Reshaping a helical minibinder against an EthD domain-containing protein

The binder covered a mostly helical surface on an EthD domain-containing protein from Mycosphaerellaceae. One stretch offered serines, a proline and positively charged side chains. Another offered tyrosine, valine and prolines between acidic residues. All structures and binding effects described here were predicted by models, and none should be taken as a laboratory result.

Target sequence: MSDSRPNKPPQGLYKLTIHAYCRKDISEEQFHNHWTNSHAPKVSSFLRKYGIVGYTQYHTPSWIRKEMAEKLHTLGSFATDNVSDFDGYVELWMPDLRCYEEARKDPYYASVITPDEEEFFDFSRSKITVGWEEVYIDPRKDGEVDASVYGNGS

Starting binder, 88 residues: MKEEKYKKVMKVVEKLEELIKEAEELLENGEDTEEIYKKLDDTKMKFIRLMDKYFEDLEDIYDEIMKKANPILARIKDFKKKYKALKQ

Computed backbone of the complex, before any changes:
């Protein structure tokens, strides 16, 4: 009985997250389109090379945040300022935090990834979190809409 | 084949080197760089998409490929920065 406070995640994967904010001089539509269509292709195989086993983009445009704030205010539980204001959220999964550290040292990051981020991403507001995820309901399985709803079952 | 995919990727790397050399010469001579800028960007994206497409096939030699490609990509970044400064 040695360690009651492990430094490692129980399932062997860390989750690193980055709050993403749109630059003031581009539209939200440009931000989200660039992120999906230009940025994602530049990072995906590169991140996998460094042992990153998950990469997702969580898109939170202002209209959906505004709708949520209005609904929560009506329910009386939260004020409008309890809804986070980031425009998106990057999620990375890795077995060792050094995976991300080593990726950042590769000149590819400075030559390709960072310049692309500067096209749409406001770094001055970004915040990073590190931790692990515990899954109790799996959205890839449990939250799926029945495929038969779309008229094909396979 | 791994060898054929490696050759395809390295052909694009060689093309990038030719284009960046031409781009740097045009810039040094004060000549128009708009056309070469577009060719560089298109060819860079081709390289990136091929690396993504062939990831599983080329993963074990990724470092060998990037050892050649990374210096070229850094030169392209520097060129693009100078290009944008001239457009202001």
């Amino acid at each position: 009985m040695s360690d009651s406070r492990p430094n490692k995640p129980p399932q062997g994967l860390y989750k690193l997250t980055i709050h993403a904010y749109c630059r003031k001089d581009i539209s939200e539509e440009q931000f989200h389109n660039h992120w999906t269509n230009s940025h994602a292709p530049k990072v995906s195989s590169f991140l996998r090379k460094y042992g990153i086993v998950g990469y997702t983009q969580y898109h939170t445009p202002s209209w959906i945040r505004k709708e949520m704030a209005e609904k929560l205010h009506t329910l009386g539980s939260f004020a409008t300022d309890n809804v986070s204001d980031f425009d998106g959220y990057v999620e990375l999964w890795m077995p060792d935090l050094r995976c991300y550290e080593e990726a950042r040292k590769d000149p590819y990051y400075a030559s390709v990834i960072t310049p692309d981020e500067e096209e749409f991403f406001d770094f001055s507001r970004s915040k990073i979190t590190v931790g692990w995820e515990e899954v109790y309901i799996d959205p890839r399985k449990d939250g799926e809409v029945d495929a038969s709803v779309y008229g094909n079952g396979s | 084949m791994k060898e054929e995919k490696y050759k395809k990727v390295m052909k694009v790397v060689e093309k990038l080197e030719e284009l960046i050399k031409e781009a740097e010469e045009l810039l040094e001579n004060g000549e128009d760089t708009e056309e070469i800028y577009k060719k560089l960007d298109d060819t860079k994206m081709k390289f990136i998409r091929l690396m993504d497409k062939y990831f599983e096939d080329l993963e074990d030699i990724y470092d060998e490929i990037m050892k050649k490609a990374n210096p070229i990509l850094a030169r392209i970044k520097d060129f693009k920065k100078k290009y944008k400064a001239l457009k202001q």

The binder's second helix lay along target residues Pro41 to Lys49, and its third reached from target Lys49 across the stretch from Asp106 to Glu119. Each step made replacements in the parent sequence, the best binder up to that point, and was compared with it.

The first step combined M45F, R49L, D52E and M66G and ranked far worse. Binder Met45 had rested against target Lys42, Arg49 against target Pro41 and Met66 against target Tyr108, while Asp52 had hydrogen-bonded to target Ser44 and Ser45. The variant could not be placed reliably, so its contacts were unknown. Glycine may have both uncovered the tyrosine and loosened the helix.

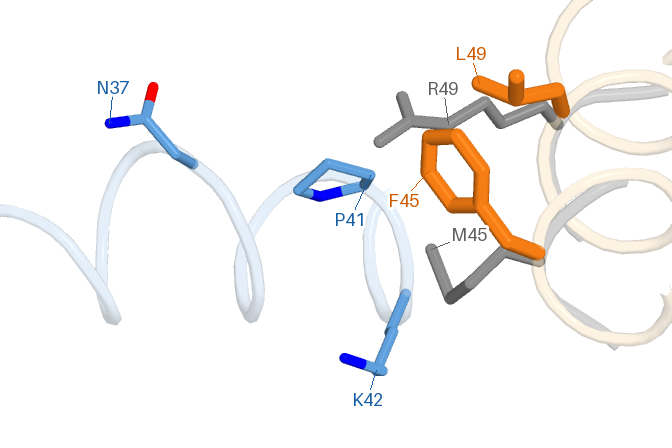
M45F and R49L near target Asn37, Pro41 and Lys42, with old side chains gray, new ones orange and target residues blue. Only one of the repeated predictions is pictured each time, with dashes for its possible hydrogen bonds; some don't hold up in repeat predictions, and the text doesn't count them.

E56Y, E59L, Y62G and A74Q together scored far below the parent sequence. Binder Glu56 had formed a salt bridge with target Arg48, and Tyr62 had leaned on target Lys49, whereas Glu59 and Ala74 had made little or no contact. No dependable complex emerged, perhaps because both the charge pair and the ring were removed.

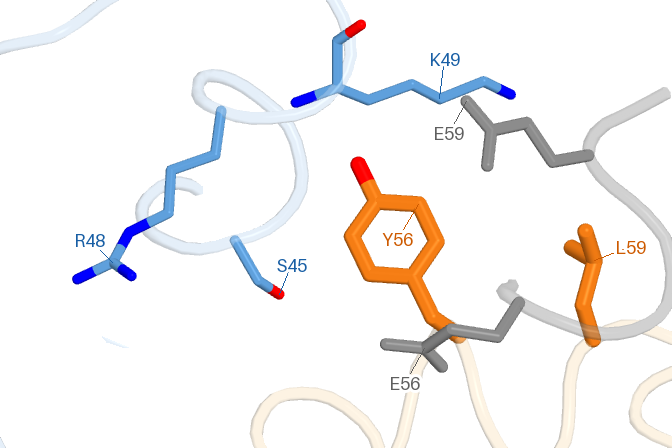
E56Y and E59L with target Ser45, Arg48 and Lys49.

The next step, I48V, D52N and K77F, ranked much worse. It shortened the side chain against target Lys42, neutralized the partner of target Ser44 and Ser45, and put a ring where lysine had met target Ser111 and Pro115. The binding position became uncertain, and the old contacts did not explain why.

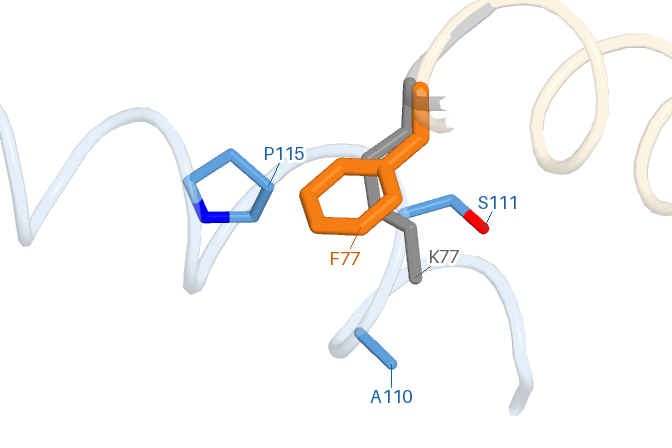
K77F beside target Ala110, Ser111 and Pro115.

With E56D, Y62F, D63T and A74V, the binder scored far lower. The first replacement kept the charge facing target Arg48, and the second kept the ring by target Lys49. The others put branched residues, which helices tend to disfavor, where the binder had only grazed target Lys49 and Ser111. Without a settled pose, no single cause stood out.

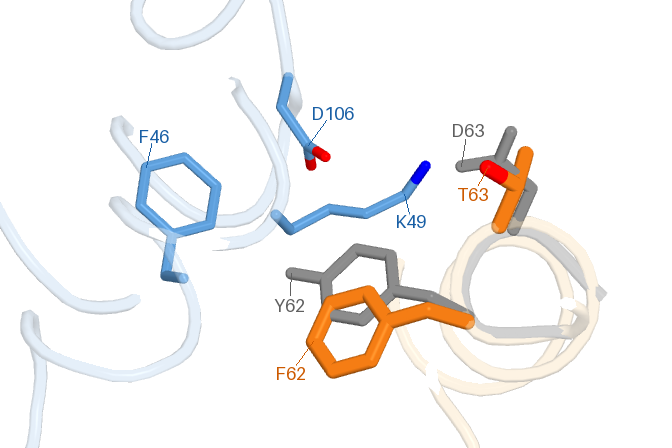
Y62F and D63T near target Phe46, Lys49 and Asp106.

M45E, D63R and M66F also ranked far worse. The binder's methionines had supplied flexible, nonpolar surface to target Lys42 and Tyr108, and were exchanged for an acid and a rigid ring. Arginine at binder position 63 may also have repelled target Lys49, although no reliable model of the complex was there to show it.

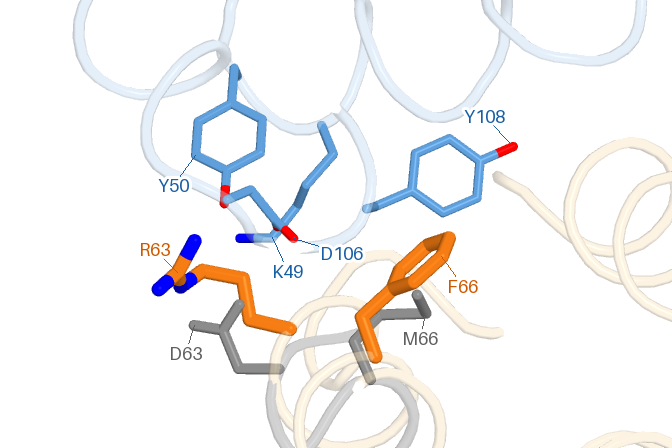
D63R and M66F with target Lys49, Tyr50, Asp106 and Tyr108.

A step carrying F55Q, E56D, Y62I and D63W scored far below the parent sequence. Binder Phe55 had lain across target Ser45, Arg48 and Lys49, with Tyr62 and, faintly, Asp63 also meeting that lysine. Stripping both rings from this patch plausibly contributed to the loss of a defined pose.

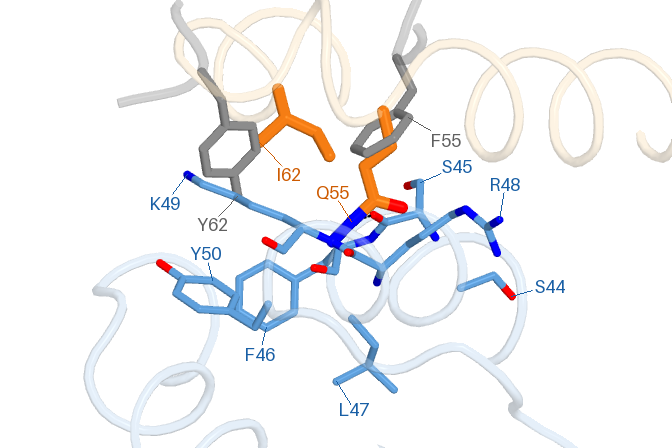
F55Q and Y62I along target residues Ser44 to Tyr50.

F55Q alone ranked far worse, which isolated one damaging replacement. Arginine and lysine have long hydrocarbon stems, and those of target Arg48 and Lys49 had offered a seat for the flat ring. Polar, flexible glutamine presumably could not fill it, and the binder no longer docked convincingly.

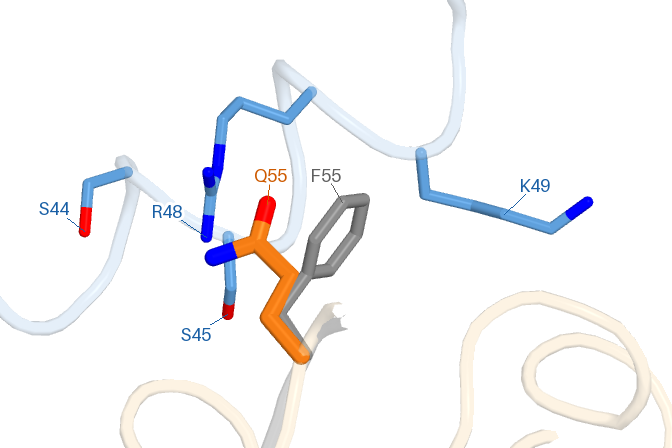
F55Q beside target Ser44, Ser45, Arg48 and Lys49.

E56D alone ranked better and entered the parent sequence. The salt bridge with target Arg48 was present before and after, so the gain did not come from a new partner there. Aspartate is one carbon shorter than glutamate and may have held the charge in place with less freedom of movement.

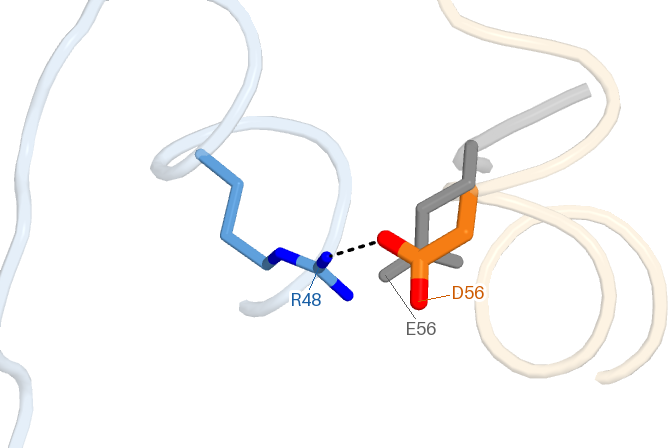
E56D with target Arg48.

D52M, F55W, Y62R and M66W scored far below this new parent sequence. Methionine could not repeat the hydrogen bond from binder Asp52 to the backbone of target Ser45, and arginine brought a like charge toward target Lys49. The tryptophans may have been too bulky against target Arg48 and Tyr108, but the placement was too uncertain to tell.

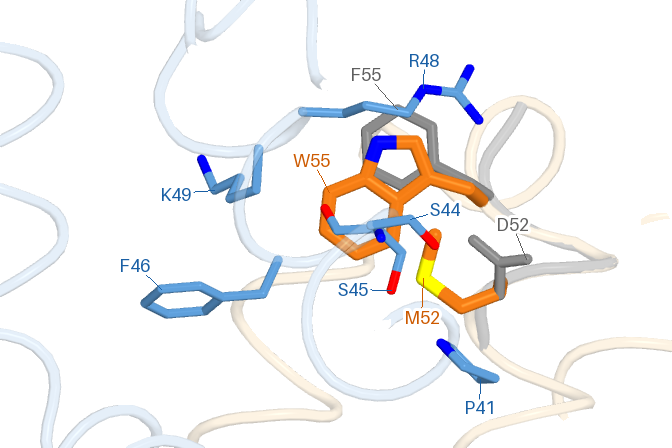
D52M and F55W near target Pro41, Ser44, Ser45, Phe46, Arg48 and Lys49.

M45R, M51F, D63A and K84L ranked much worse. In the parent sequence, binder Asp63 now formed a salt bridge with target Lys49, and Lys84 still paired with target Glu119. This step removed both charges, set an arginine by target Lys42 and enlarged a residue that had brushed target Ser45. Poorer charge matching may explain why no stable pose was found.

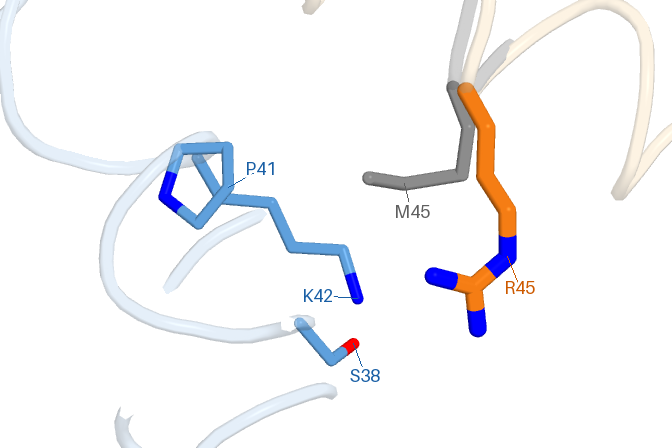
M45R beside target Ser38, Pro41 and Lys42.

K44Q, I48V, K77F and D78N scored above the parent sequence and were all carried forward. Binder Val48 touched target Pro41 as well as Lys42, and Phe77 took over the contact with target Ser111 and Pro115, where a ring could suit the proline's nonpolar face. Gln44 still only skimmed target Val112, and Asn78 had no lasting contact.

Nearby, binder Met45 gained target Ser38 and Pro41, and Tyr62 gained target Ser45. Binder Asp52 lost its hydrogen bond to target Ser45, and Asn70 drew away from target Pro107 and Tyr108. The binder seemed to have shifted, with no one replacement clearly responsible. I48V and K77F had fared badly in the third step, so their effect apparently depended on the surrounding sequence.

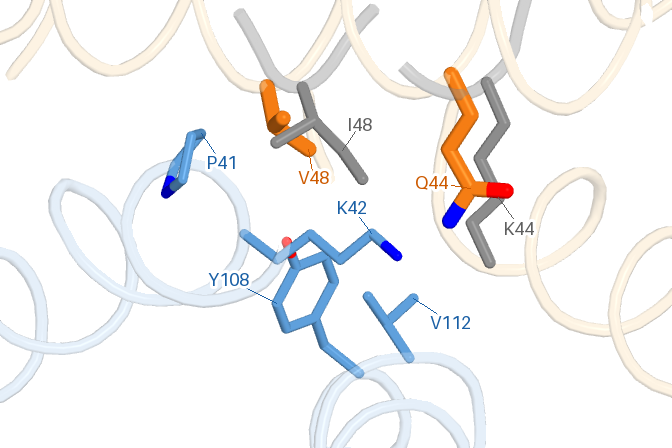
I48V and K44Q with target Pro41, Lys42, Tyr108 and Val112.

V48I, F55G, Y62L and K84P ranked far worse, with no trustworthy pose. Besides restoring isoleucine by target Pro41 and Lys42, they removed both rings from target Ser45 and Lys49. Proline also erased the charge paired with target Glu119 and probably disturbed the binder's third helix.

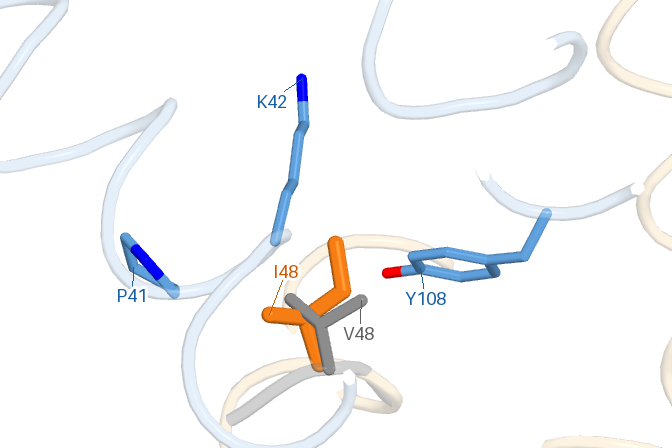
V48I near target Pro41, Lys42 and Tyr108.

The combination of M45V, V48I and L73Y scored far lower than the parent sequence. Valine lacked the reach of binder Met45, which had spanned target Ser38, Pro41 and Lys42, and tyrosine added bulk and a hydroxyl where Leu73 had nestled against target Tyr108 and Val112. Either might have spoiled the fit, but the new contacts could not be resolved.

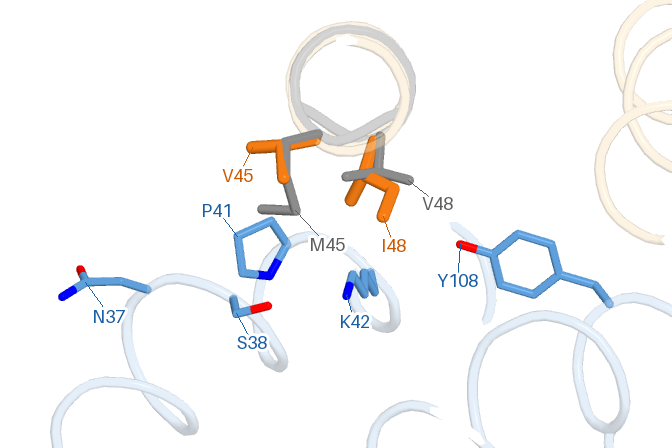
M45V and V48I with target Asn37, Ser38, Pro41, Lys42 and Tyr108.

R49S, M51A, D52N and F55V ranked far worse. Binder Arg49 had hydrogen-bonded to the backbone of target Asn37 and rested on target Pro41, a span too long for serine. Met51 and Asp52 had made only light contact around target Ser45. The pose was left undefined, and the loss of the binder's Phe55 ring was again a likely contributor.

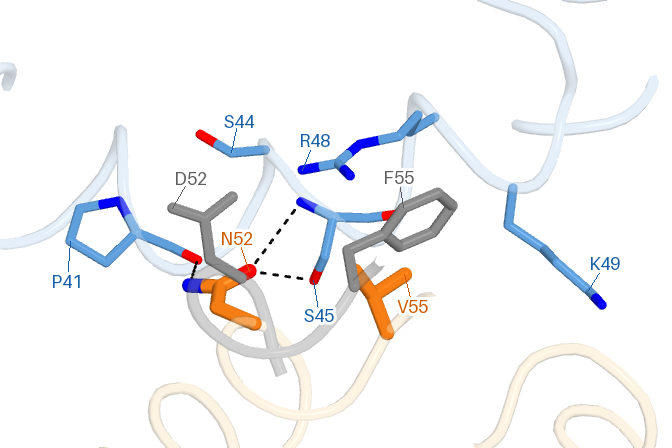
D52N and F55V beside target Pro41, Ser44, Ser45, Arg48 and Lys49.

M45L, F55Y, D56K and Y62F scored far below the parent sequence and gave no clear complex. Most were mild changes to the binder's cover of target Lys42, Ser45 and Lys49. D56K, however, turned the acidic partner of target Arg48 into a like charge, making it the most obvious suspect, though an unproven one.

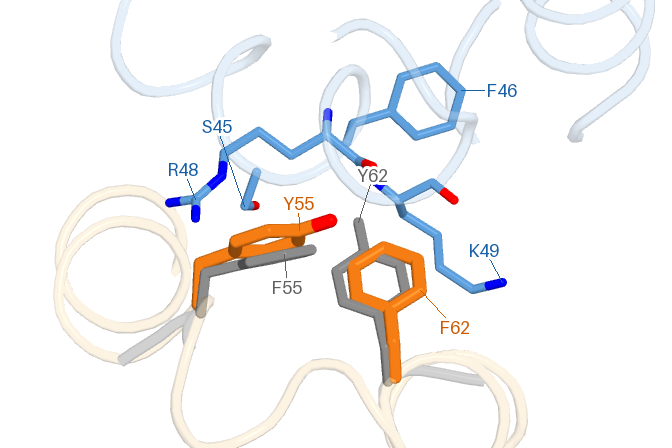
F55Y and Y62F with target Ser45, Phe46, Arg48 and Lys49.

D52H, F55N and D63E ranked much worse. Histidine enlarged a residue that had lightly met target Ser44, Ser45 and Arg48, and glutamate lengthened the acid paired with target Lys49. The binder could not be positioned with confidence, much as when polar glutamine alone had replaced its Phe55.

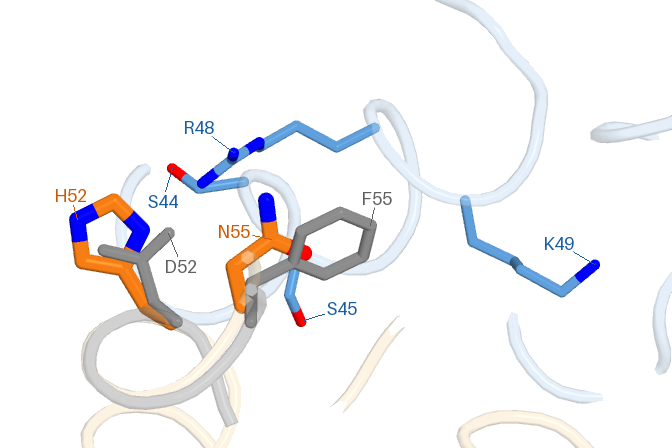
D52H and F55N near target Ser44, Ser45, Arg48 and Lys49.

E14D, D52N and K80A ranked better and became part of the parent sequence. Binder positions 14 and 80 had no steady target contact before or after. Where Asp52 had been only loosely engaged, Asn52 hydrogen-bonded to the backbone of target Pro41 and Ser45, and to the serine's side chain. Binder Met51 added a backbone hydrogen bond to target Ser45, while Tyr62 lost touch with it.

Unlike aspartate, asparagine can donate hydrogen bonds to backbone carbonyls, which made it the likeliest source of the gain. It was never tested alone, however, and had appeared in two much poorer combinations, so any benefit depended on context.

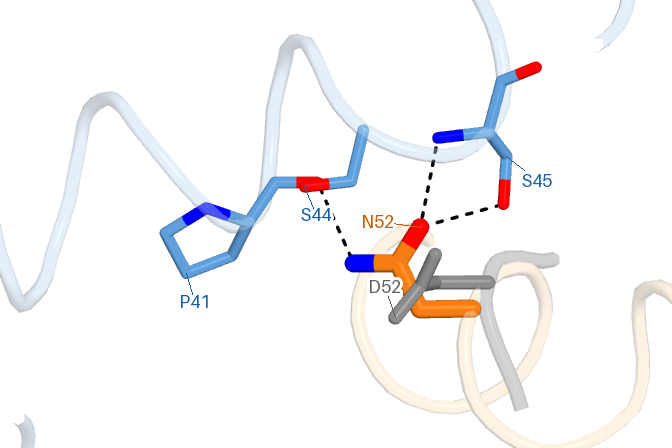
D52N with target Pro41, Ser44 and Ser45.

N52D, D56E and L73F scored below the parent sequence. Binder Asp52 hydrogen-bonded to target Ser44 and formed a salt bridge with target Arg48, but the bonds to target Pro41 and Ser45 disappeared, including that from binder Met51. Glu56 still paired with target Arg48, and Phe73 kept the leucine's contacts with target Tyr108 and Val112. The added salt bridge apparently did not make up for the other changes.

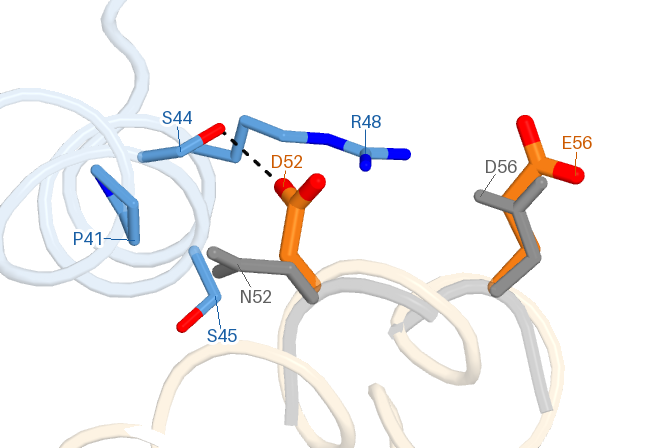
N52D and D56E beside target Pro41, Ser44, Ser45 and Arg48.

The best design overall therefore carried E14D, K44Q, I48V, D52N, E56D, K77F, D78N and K80A. It ranked far better than the starting binder, and its interface was predicted with confidence.

Final sequence: MKEEKYKKVMKVVDKLEELIKEAEELLENGEDTEEIYKKLDDTQMKFVRLMNKYFDDLEDIYDEIMKKANPILARIFNFAKKYKALKQ

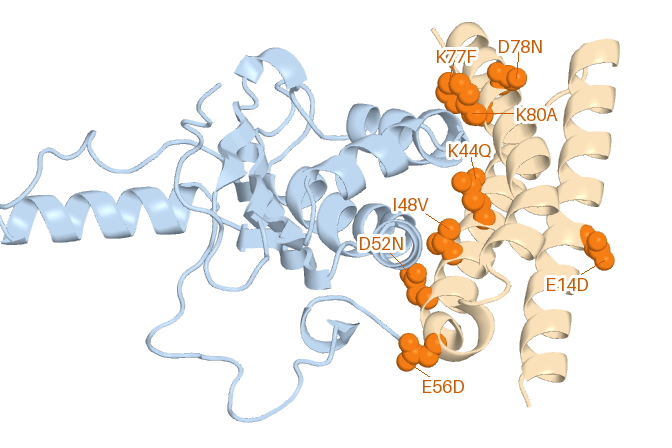
The whole final complex, with the target pale blue, the binder pale orange and side chains that differ from the start as orange spheres.

Against this target, the predictions favored nonpolar cover for the stems of basic side chains, with acids at their tips. The firmest evidence was for phenylalanine at binder position 55 and for the short aspartate at 56, both meeting target Arg48. Binder Tyr62 and Asp63 made a similar pair at target Lys49. Around target Pro41 to Ser45, the preferred designs used methionine at binder position 45, a small valine at 48, a long arginine at 49 and a neutral hydrogen-bonding amide at 52.

On the other stretch, the predictions favored binder Met66 and Leu73 against target Tyr108, Phe77 against target Pro115, Asn70 bonded to target Asp106 and Lys84 paired with target Glu119, although these positions were never tested singly. They argued against replacing the binder's Phe55 and, less directly, against positive charges facing target Lys42, Arg48 or Lys49 and against glycine or proline within the contacting helices.